The target is endoribonuclease YbeY from Halonatronomonas betaini: MLNNLIDDERLDSNLLADLKELADNLLLDKSINDAEISITFVGNSKIKELNKTYRDKDEVTDVLSFPIDEELLGEVIISLPRALEQAKDYGHSLRREVGFLMVHGLLHILGYNHKSDADKAEMRKAEEELLEDHGFTR

The starting binder is a nanobody, numbered sequentially along its chain: DVQLQASGGGSVQAGGSLRLSCVASQNILRFYLVGWYRQVPGSQRERVALIFIDKIYYAGSVEGRFTISRDNAKNSIYLQMNNLKPEDSAVYYCRAMNDEDYWGQGTQVTVSS

This is the structural model for those sequences.
């Protein structure tokens, strides 16, 4: 399920459809059936509000992830303005950046982490494989 | 640190209505994802209704019959249950989740045919 709470033509219907397909393929790659995830794009003001409300951090962030249960796996909230800024800073497309942030958030919902060097490598490998396999290249 | 007190369960005939309430010990529910779950003995808890930001999620089996609501001023969550069916019989638990995950003690709902 994809929701766009920011009115920005750069997050167009084609990109949203591609992101939905990437998320669906991620679930298939992990052998997850009969489950739903929610992806929501917001502005900096909204994500700052959410970060303060749910994480007690009064600052903008690029992505928030909320694991929920086995049938609604969770929600991923992405700041489009932060994604635009990061795409520019890293020298890659908005498509690549929002794809990365979505996959990153989804993997956290599925139990991946990056606390140790081994965990970072595992998560990074999973992120890169999913993005490359589904046309979200650098 | 957060304690949730669920109430409003009871026995009712099929087709009847009940309203569940859940009160938190502290004025903090607006900072949590909140919802109602239910459990029949021998089964896992299942989601009934969940409030997250601008969205409300219902289990398909209760959609159109149940309504979740929140009153932040009263630090309370409600579940209005209409047109109750025997398969709705369960212990109902409220949940508040953030980085921490809190559950109420449960309230029994029994629907007789």
């Amino acid at each position: 399920m994809l929701n766009n709470l920011i009115d920005d033509e750069r997050l167009d219907s084609n990109l949203l459809a591609d992101l939905k397909e990437l998320a669906d393929n991620l679930l298939l790659d992990k052998s997850i059936n009969d489950a739903e995830i929610s992806i929501t794009f917001v502005g900096n003001s909204k994500i700052k509000e959410l970060n303060k409300t749910y994480r007690d951090k009064d600052e903008v962030t690029d992505v928030l992830s909320f694991p929920i249960d086995e049938e609604l796996l969770g929600e991923v909230i992405i700041s489009l303005p932060r994604a635009l800024e990061q795409a520019k800073d890293y020298g890659h497309s908005l498509r690549r950046e929002v794809g990365f942030l979505m996959v990153h958030g989804l993997l956290h919902i599925l139990g991946y982490n990056h606390k140790s060097d081994a965990d970072k490598a595992e998560m990074r490998k999973a992120e890169e494989e999913l993005l490359e396999d589904h046309g979200f290249t650098r | 640190d957060v304690q949730l007190q669920a109430s409003g369960g009871g026995s009712v005939q099929a087709g009847g209505s009940l309203r569940l309430s859940c009160v938190a010990s502290q004025n903090i529910l607006r900072f949590y994802l909140v919802g109602w779950y239910r459990q029949v003995p021998g089964s896992q808890r299942e989601r009934v209704a969940l409030i997250f930001i601008d969205k409300i999620y219902y289990a398909g089996s209760v959609e159109g019959r149940f309504t979740i609501s929140r009153d932040n001023a009263k630090n309370s969550i409600y579940l209005q249950m209409n047109n109750l069916k025997p398969e709705d019989s369960a212990v109902y638990y409220c949940r508040a989740m953030n980085d921490e995950d809190y559950w109420g003690q449960g309230t029994q709902v029994t629907v007789s045919s």

All structures and binding effects described here are computed, not measured.

## Design 1: positions 32 and 95

The binder's tyrosine 32 changes to aspartate in CDR1, and arginine 95 to glycine in CDR3. In the parent, meaning the best design so far, Tyr32 grazes target Tyr54 and Arg95 hydrogen-bonds to the backbone of target Ile68. The pair is strongly disfavored by the calculation. No reliable pose emerges, and neither substitution can be blamed individually.

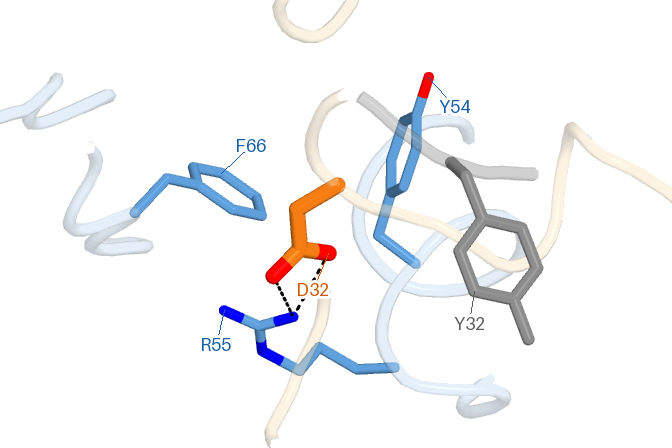
Tyrosine 32 to aspartate near target Tyr54, Arg55 and Phe66, with the old side chain gray, the new one orange and target residues blue. Only one of the repeated predictions is pictured each time, with dashes for its possible hydrogen bonds; the text follows the consensus of the predictions, so the two can differ.

## Design 2: position 95

Arginine 95 to glycine is now made alone, removing the side chain that bonds to target Ile68. It is predicted to weaken binding, and the pose is again uncertain. That backbone hydrogen bond may help anchor the nanobody, though glycine could also loosen CDR3.

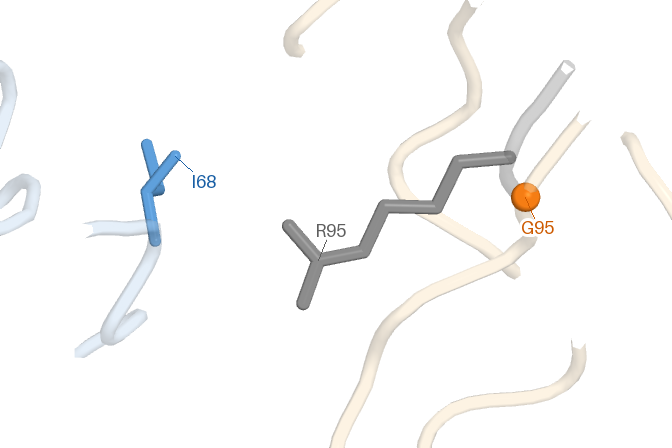
Arginine 95 to glycine beside target Ile68.

## Design 3: positions 32 and 52

Tyrosine 32 to glycine accompanies phenylalanine 52 to histidine in CDR2. Tyr32 brushes target Tyr54, while Phe52 rests against target Phe66 and Glu75. Together they are predicted to be highly deleterious. With no dependable pose, lost aromatic packing and a floppier CDR1 both remain possible causes.

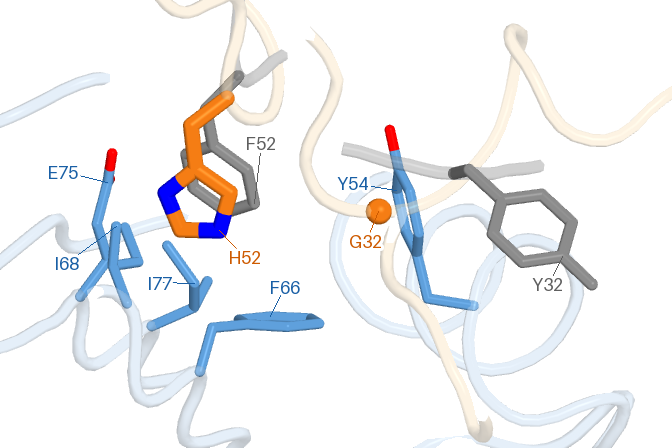
Phenylalanine 52 to histidine and tyrosine 32 to glycine, laid onto the parent's pose near target Tyr54, Phe66 and Glu75.

## Design 4: position 33

Leucine 33 to alanine shortens a CDR1 side chain lying against target Tyr54 and Phe66. The substitution is predicted to be neutral, so the parent stays. Ala33 hardly reaches Tyr54, but the binder's Phe52 now contacts that ring, perhaps compensating.

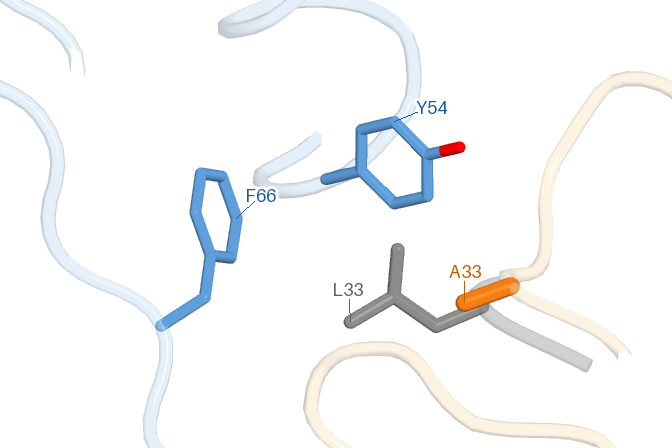
Leucine 33 to alanine near target Tyr54 and Phe66.

## Design 5: position 99

Aspartate 99 to glutamate lengthens a CDR3 residue that forms a salt bridge with target Arg55. The calculation favors it, and this design becomes the parent. Glu99 keeps the bridge and also packs against the arginine. Its extra methylene probably lets it reach this helix residue more comfortably.

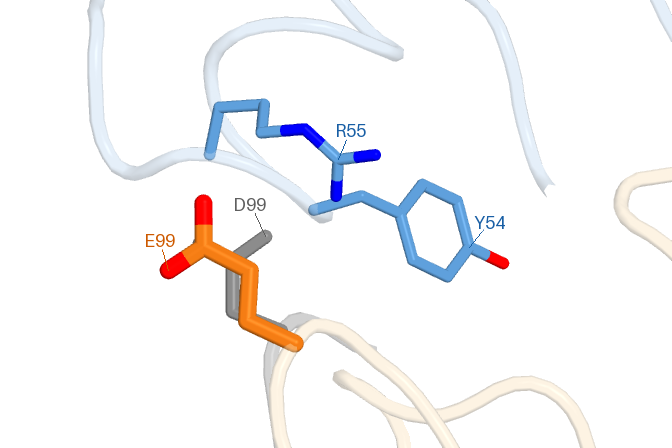
Aspartate 99 to glutamate near target Tyr54 and Arg55.

## Design 6: positions 33 and 55

Leucine 33 to valine is paired with lysine 55 to tryptophan in CDR2. Leu33 contacts target Tyr54 and Phe66; Lys55 hydrogen-bonds to target Ser38 and Thr40 and forms a salt bridge with Glu75. The pair is predicted to weaken binding greatly. Val33 makes only glancing contacts, and Trp55 lies against target Met1 and Leu72 with none of the lysine's polar bonds. Since alanine was tolerated at 33, losing the positive charge is the likelier cause, although it is not isolated.

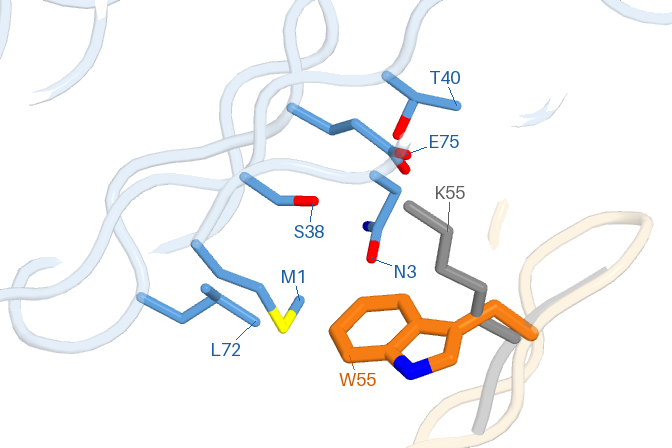
Lysine 55 to tryptophan among target Met1, Ser38, Thr40, Leu72 and Glu75.

## Design 7: position 57

Tyrosine 57 to valine replaces a CDR2 ring that hydrogen-bonds to target Ser38 and Glu75 and touches Leu72. Predicted binding is essentially unchanged, and the parent is retained. Val57 has no persistent target contact, while the binder's Phe52 trades Phe66 for Leu72. The tyrosine's hydrogen bonds seem dispensable, perhaps because water satisfies those groups equally well.

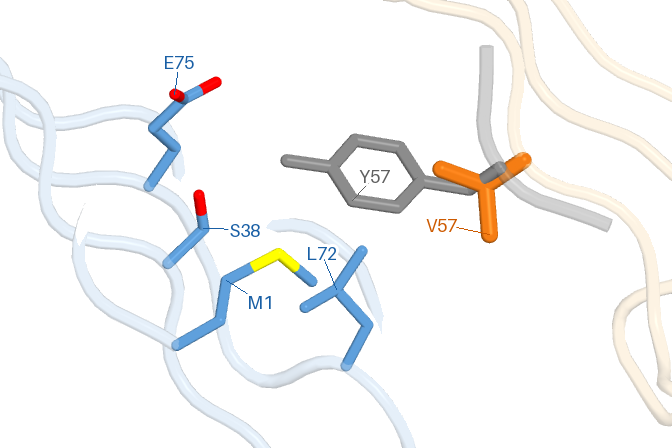
Tyrosine 57 to valine near target Ser38, Leu72 and Glu75.

## Design 8: position 50

The binder's leucine 50, in CDR2 against target Ile68, changes to isoleucine. The calculation is indifferent, and leucine stays. Ile50 only skims Ile68 and Leu72, and nearby packing shifts, with the binder's Phe52 gaining target Tyr54 as Leu33 loses it. This close fit with Ile68 appears to matter little.

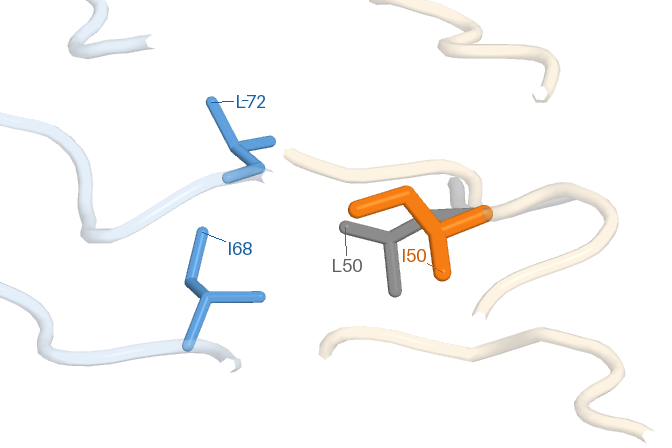
Leucine 50 to isoleucine near target Ile68 and Leu72.

## Design 9: positions 33 and 55

Leucine 33 to alanine returns, with lysine 55 to arginine. The old residues contact target Tyr54 and Phe66, and Ser38, Thr40 and Glu75, respectively. This combination is predicted to be deleterious. The new arginine holds Thr40 and Glu75 but not Ser38, and Ala33, Ile53 and Asn98 of the binder lose most of their contact with target Tyr54. A weaker grip on that helix may be responsible, but the two substitutions cannot be separated.

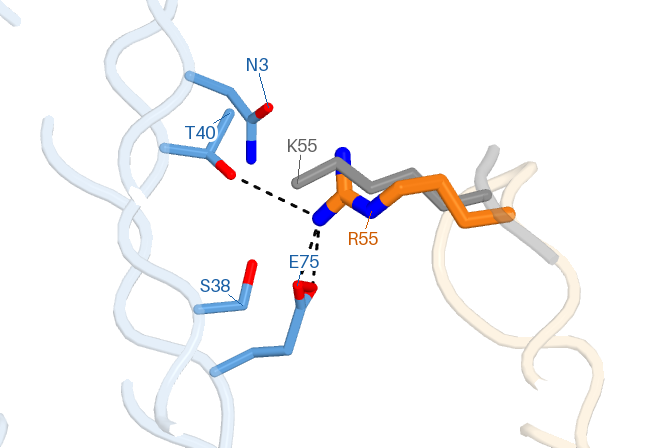
Lysine 55 to arginine near target Ser38, Thr40 and Glu75.

## Design 10: position 33

Leucine 33 to tryptophan places a large ring where the leucine meets target Tyr54 and Phe66. It is disfavored by the calculation. Trp33 keeps both partners and adds Ile68, so the contacts do not explain the loss. Crowding is one possibility, consistent with the tolerance for alanine.

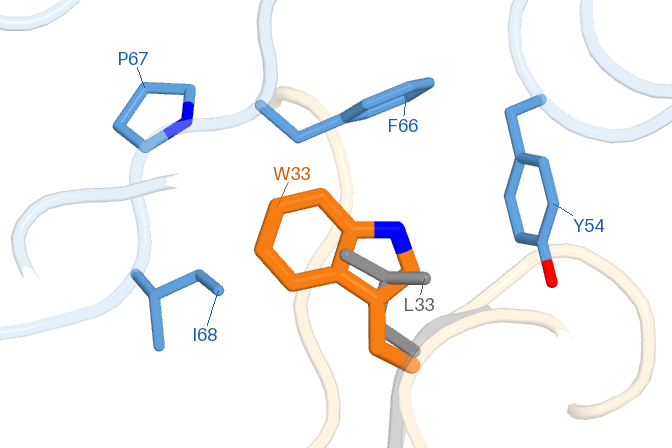
Leucine 33 to tryptophan among target Tyr54, Phe66 and Ile68.

## Design 11: position 32

Tyrosine 32 to aspartate is made alone, replacing the ring that grazes target Tyr54. It is predicted to strengthen binding and joins Glu99 in the new parent. Asp32 packs against Tyr54 and Phe66 and forms a salt bridge with target Arg55, which plausibly outweighs the packing lost by the binder's Leu33 and Leu50. In design 1, the loss of Arg95 may have masked this benefit, though that parent also differed.

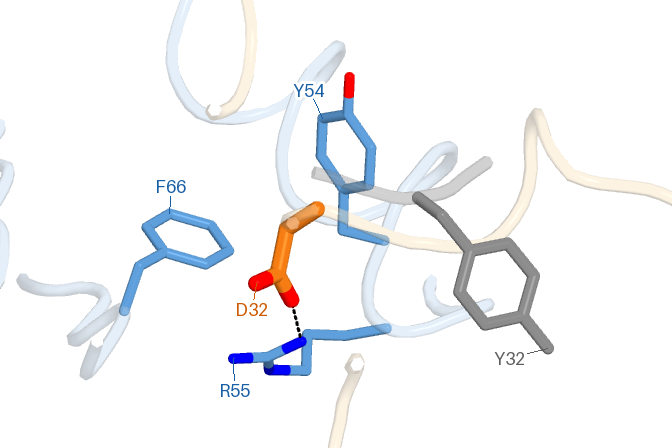
Tyrosine 32 to aspartate beside target Tyr54, Arg55 and Phe66.

## Design 12: positions 53 and 55

In CDR2, isoleucine 53 changes to leucine and lysine 55 to arginine. Ile53 sits against target Tyr54 and Phe66, and Lys55 pairs with target Glu75. The two are predicted to be beneficial and are carried forward. Both keep their partners, and the binder's Asp54 gains a hydrogen bond to target Tyr54, although Asp32 loses contact with that ring. The loop may sit better, but neither substitution earns the credit alone, particularly as this arginine was also part of the disfavored design 9.

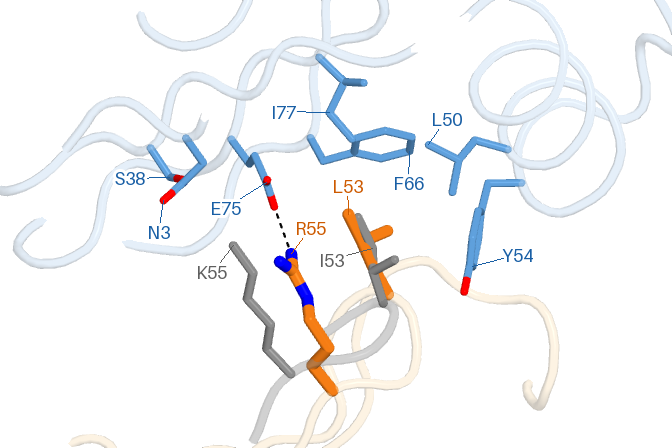
Isoleucine 53 to leucine and lysine 55 to arginine near target Tyr54, Phe66 and Glu75.

## Design 13: positions 50 and 95

Leucine 50 to proline comes with arginine 95 to tyrosine. The binder's Leu50 now just brushes target Ile68, whose backbone Arg95 still binds. The calculation heavily disfavors the pair and finds no convincing pose. Losing Arg95 could suffice, as design 2 suggests, and proline may additionally distort the binder's strand.

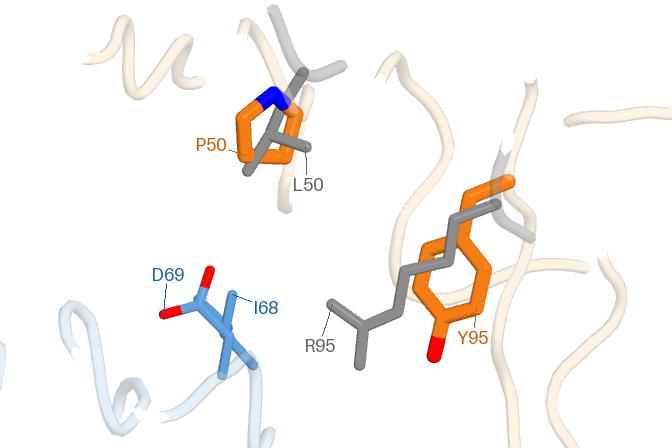
Arginine 95 to tyrosine and leucine 50 to proline near target Ile68 and Asp69.

## Design 14: position 52

Phenylalanine 52 to lysine replaces a ring nestled against target Phe66, Ile68 and Glu75. Binding is predicted to weaken. Lys52 still touches Phe66 and Ile68 and hydrogen-bonds to the backbone of Phe66 and Pro67, but the bond from the binder's Asp54 to target Tyr54 disappears. The new bonds probably do not repay losing the ring and partly burying a charge.

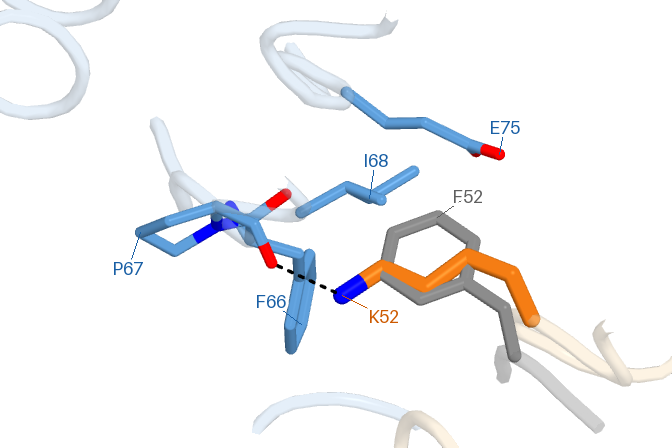
Phenylalanine 52 to lysine among target Phe66, Pro67, Ile68 and Glu75.

## Design 15: positions 30 and 32

In CDR1, arginine 30 changes to lysine and aspartate 32 back to tyrosine. Arg30 leans on target Thr53; Asp32 bridges to target Arg55 and touches Phe66. The result is predicted to be neutral, leaving the parent in place. Lys30 forms a salt bridge with target Asp56, while Tyr32 packs against Tyr54, Phe66 and Pro67 and bonds to the Pro67 backbone. These gains may offset the lost Arg55 bridge.

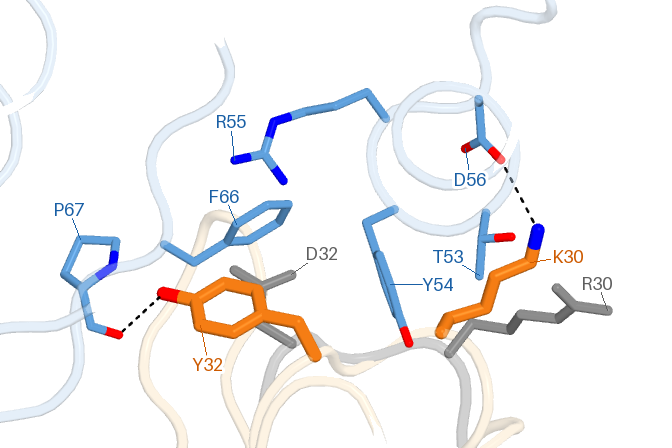
Aspartate 32 to tyrosine and arginine 30 to lysine near target Thr53, Arg55, Asp56, Phe66 and Pro67.

## Design 16: position 30

Arginine 30 to lysine is made alone, at the contact with target Thr53. The calculation shows no real preference, so arginine remains. Lys30 only flanks Thr53, Tyr54 and Asp56, suggesting a peripheral position. By inference, tyrosine at 32 is also roughly as good as aspartate in this parent.

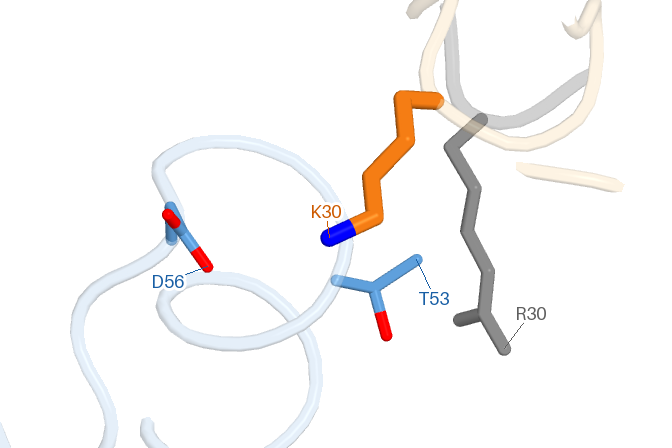
Arginine 30 to lysine near target Thr53 and Asp56.

## Design 17: position 52

Phenylalanine 52 to leucine puts an aliphatic side chain in place of the ring against target Phe66, Ile68 and Glu75. This is predicted to be severely deleterious, and no trustworthy pose results. Hydrophobicity alone seems insufficient; together with the histidine and lysine results, this suggests that the phenyl ring's size and shape matter.

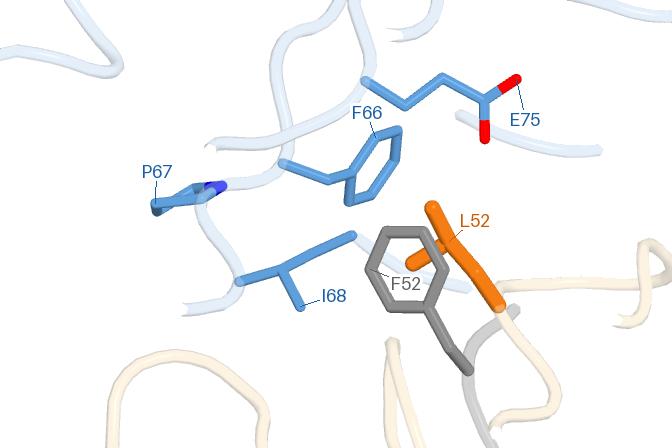
Phenylalanine 52 to leucine near target Phe66, Ile68 and Glu75.

## What the target wants

The best design overall is design 12, which carries Asp32, Leu53, Arg55 and Glu99. It is predicted to bind far better than the start, with a confidently modelled interface.

Its sequence is: DVQLQASGGGSVQAGGSLRLSCVASQNILRFDLVGWYRQVPGSQRERVALIFLDRIYYAGSVEGRFTISRDNAKNSIYLQMNNLKPEDSAVYYCRAMNEEDYWGQGTQVTVSS

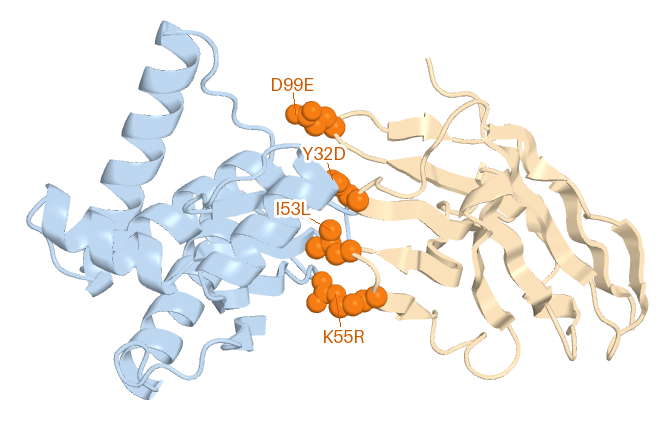
The final complex, with the target pale blue, the binder pale orange and side chains that differ from the start as orange spheres.

The predictions favor a hydrophobic center over target Tyr54, Phe66 and Ile68, with phenylalanine at binder position 52, a branched aliphatic residue at 53 and a modest side chain at 33. Around it, they favor Arg95 for the Ile68 backbone and a positive residue at 55 for target Glu75. The framework's Tyr37 and Arg47 engage target Asp69, though neither was varied.

Near target Arg55, acidic residues are favored, with qualifications: Glu99 helped when introduced but is not among the final model's contacts, and Asp32 can apparently give way to tyrosine. Positions 30, 50 and 57 tolerate the lysine, isoleucine and valine tried there.

The predictions argue against replacing Phe52 or Arg95 and against tryptophan at 33. Less certainly, because they came only in pairs, they also discourage tryptophan at 55, proline at 50 and glycine at 32.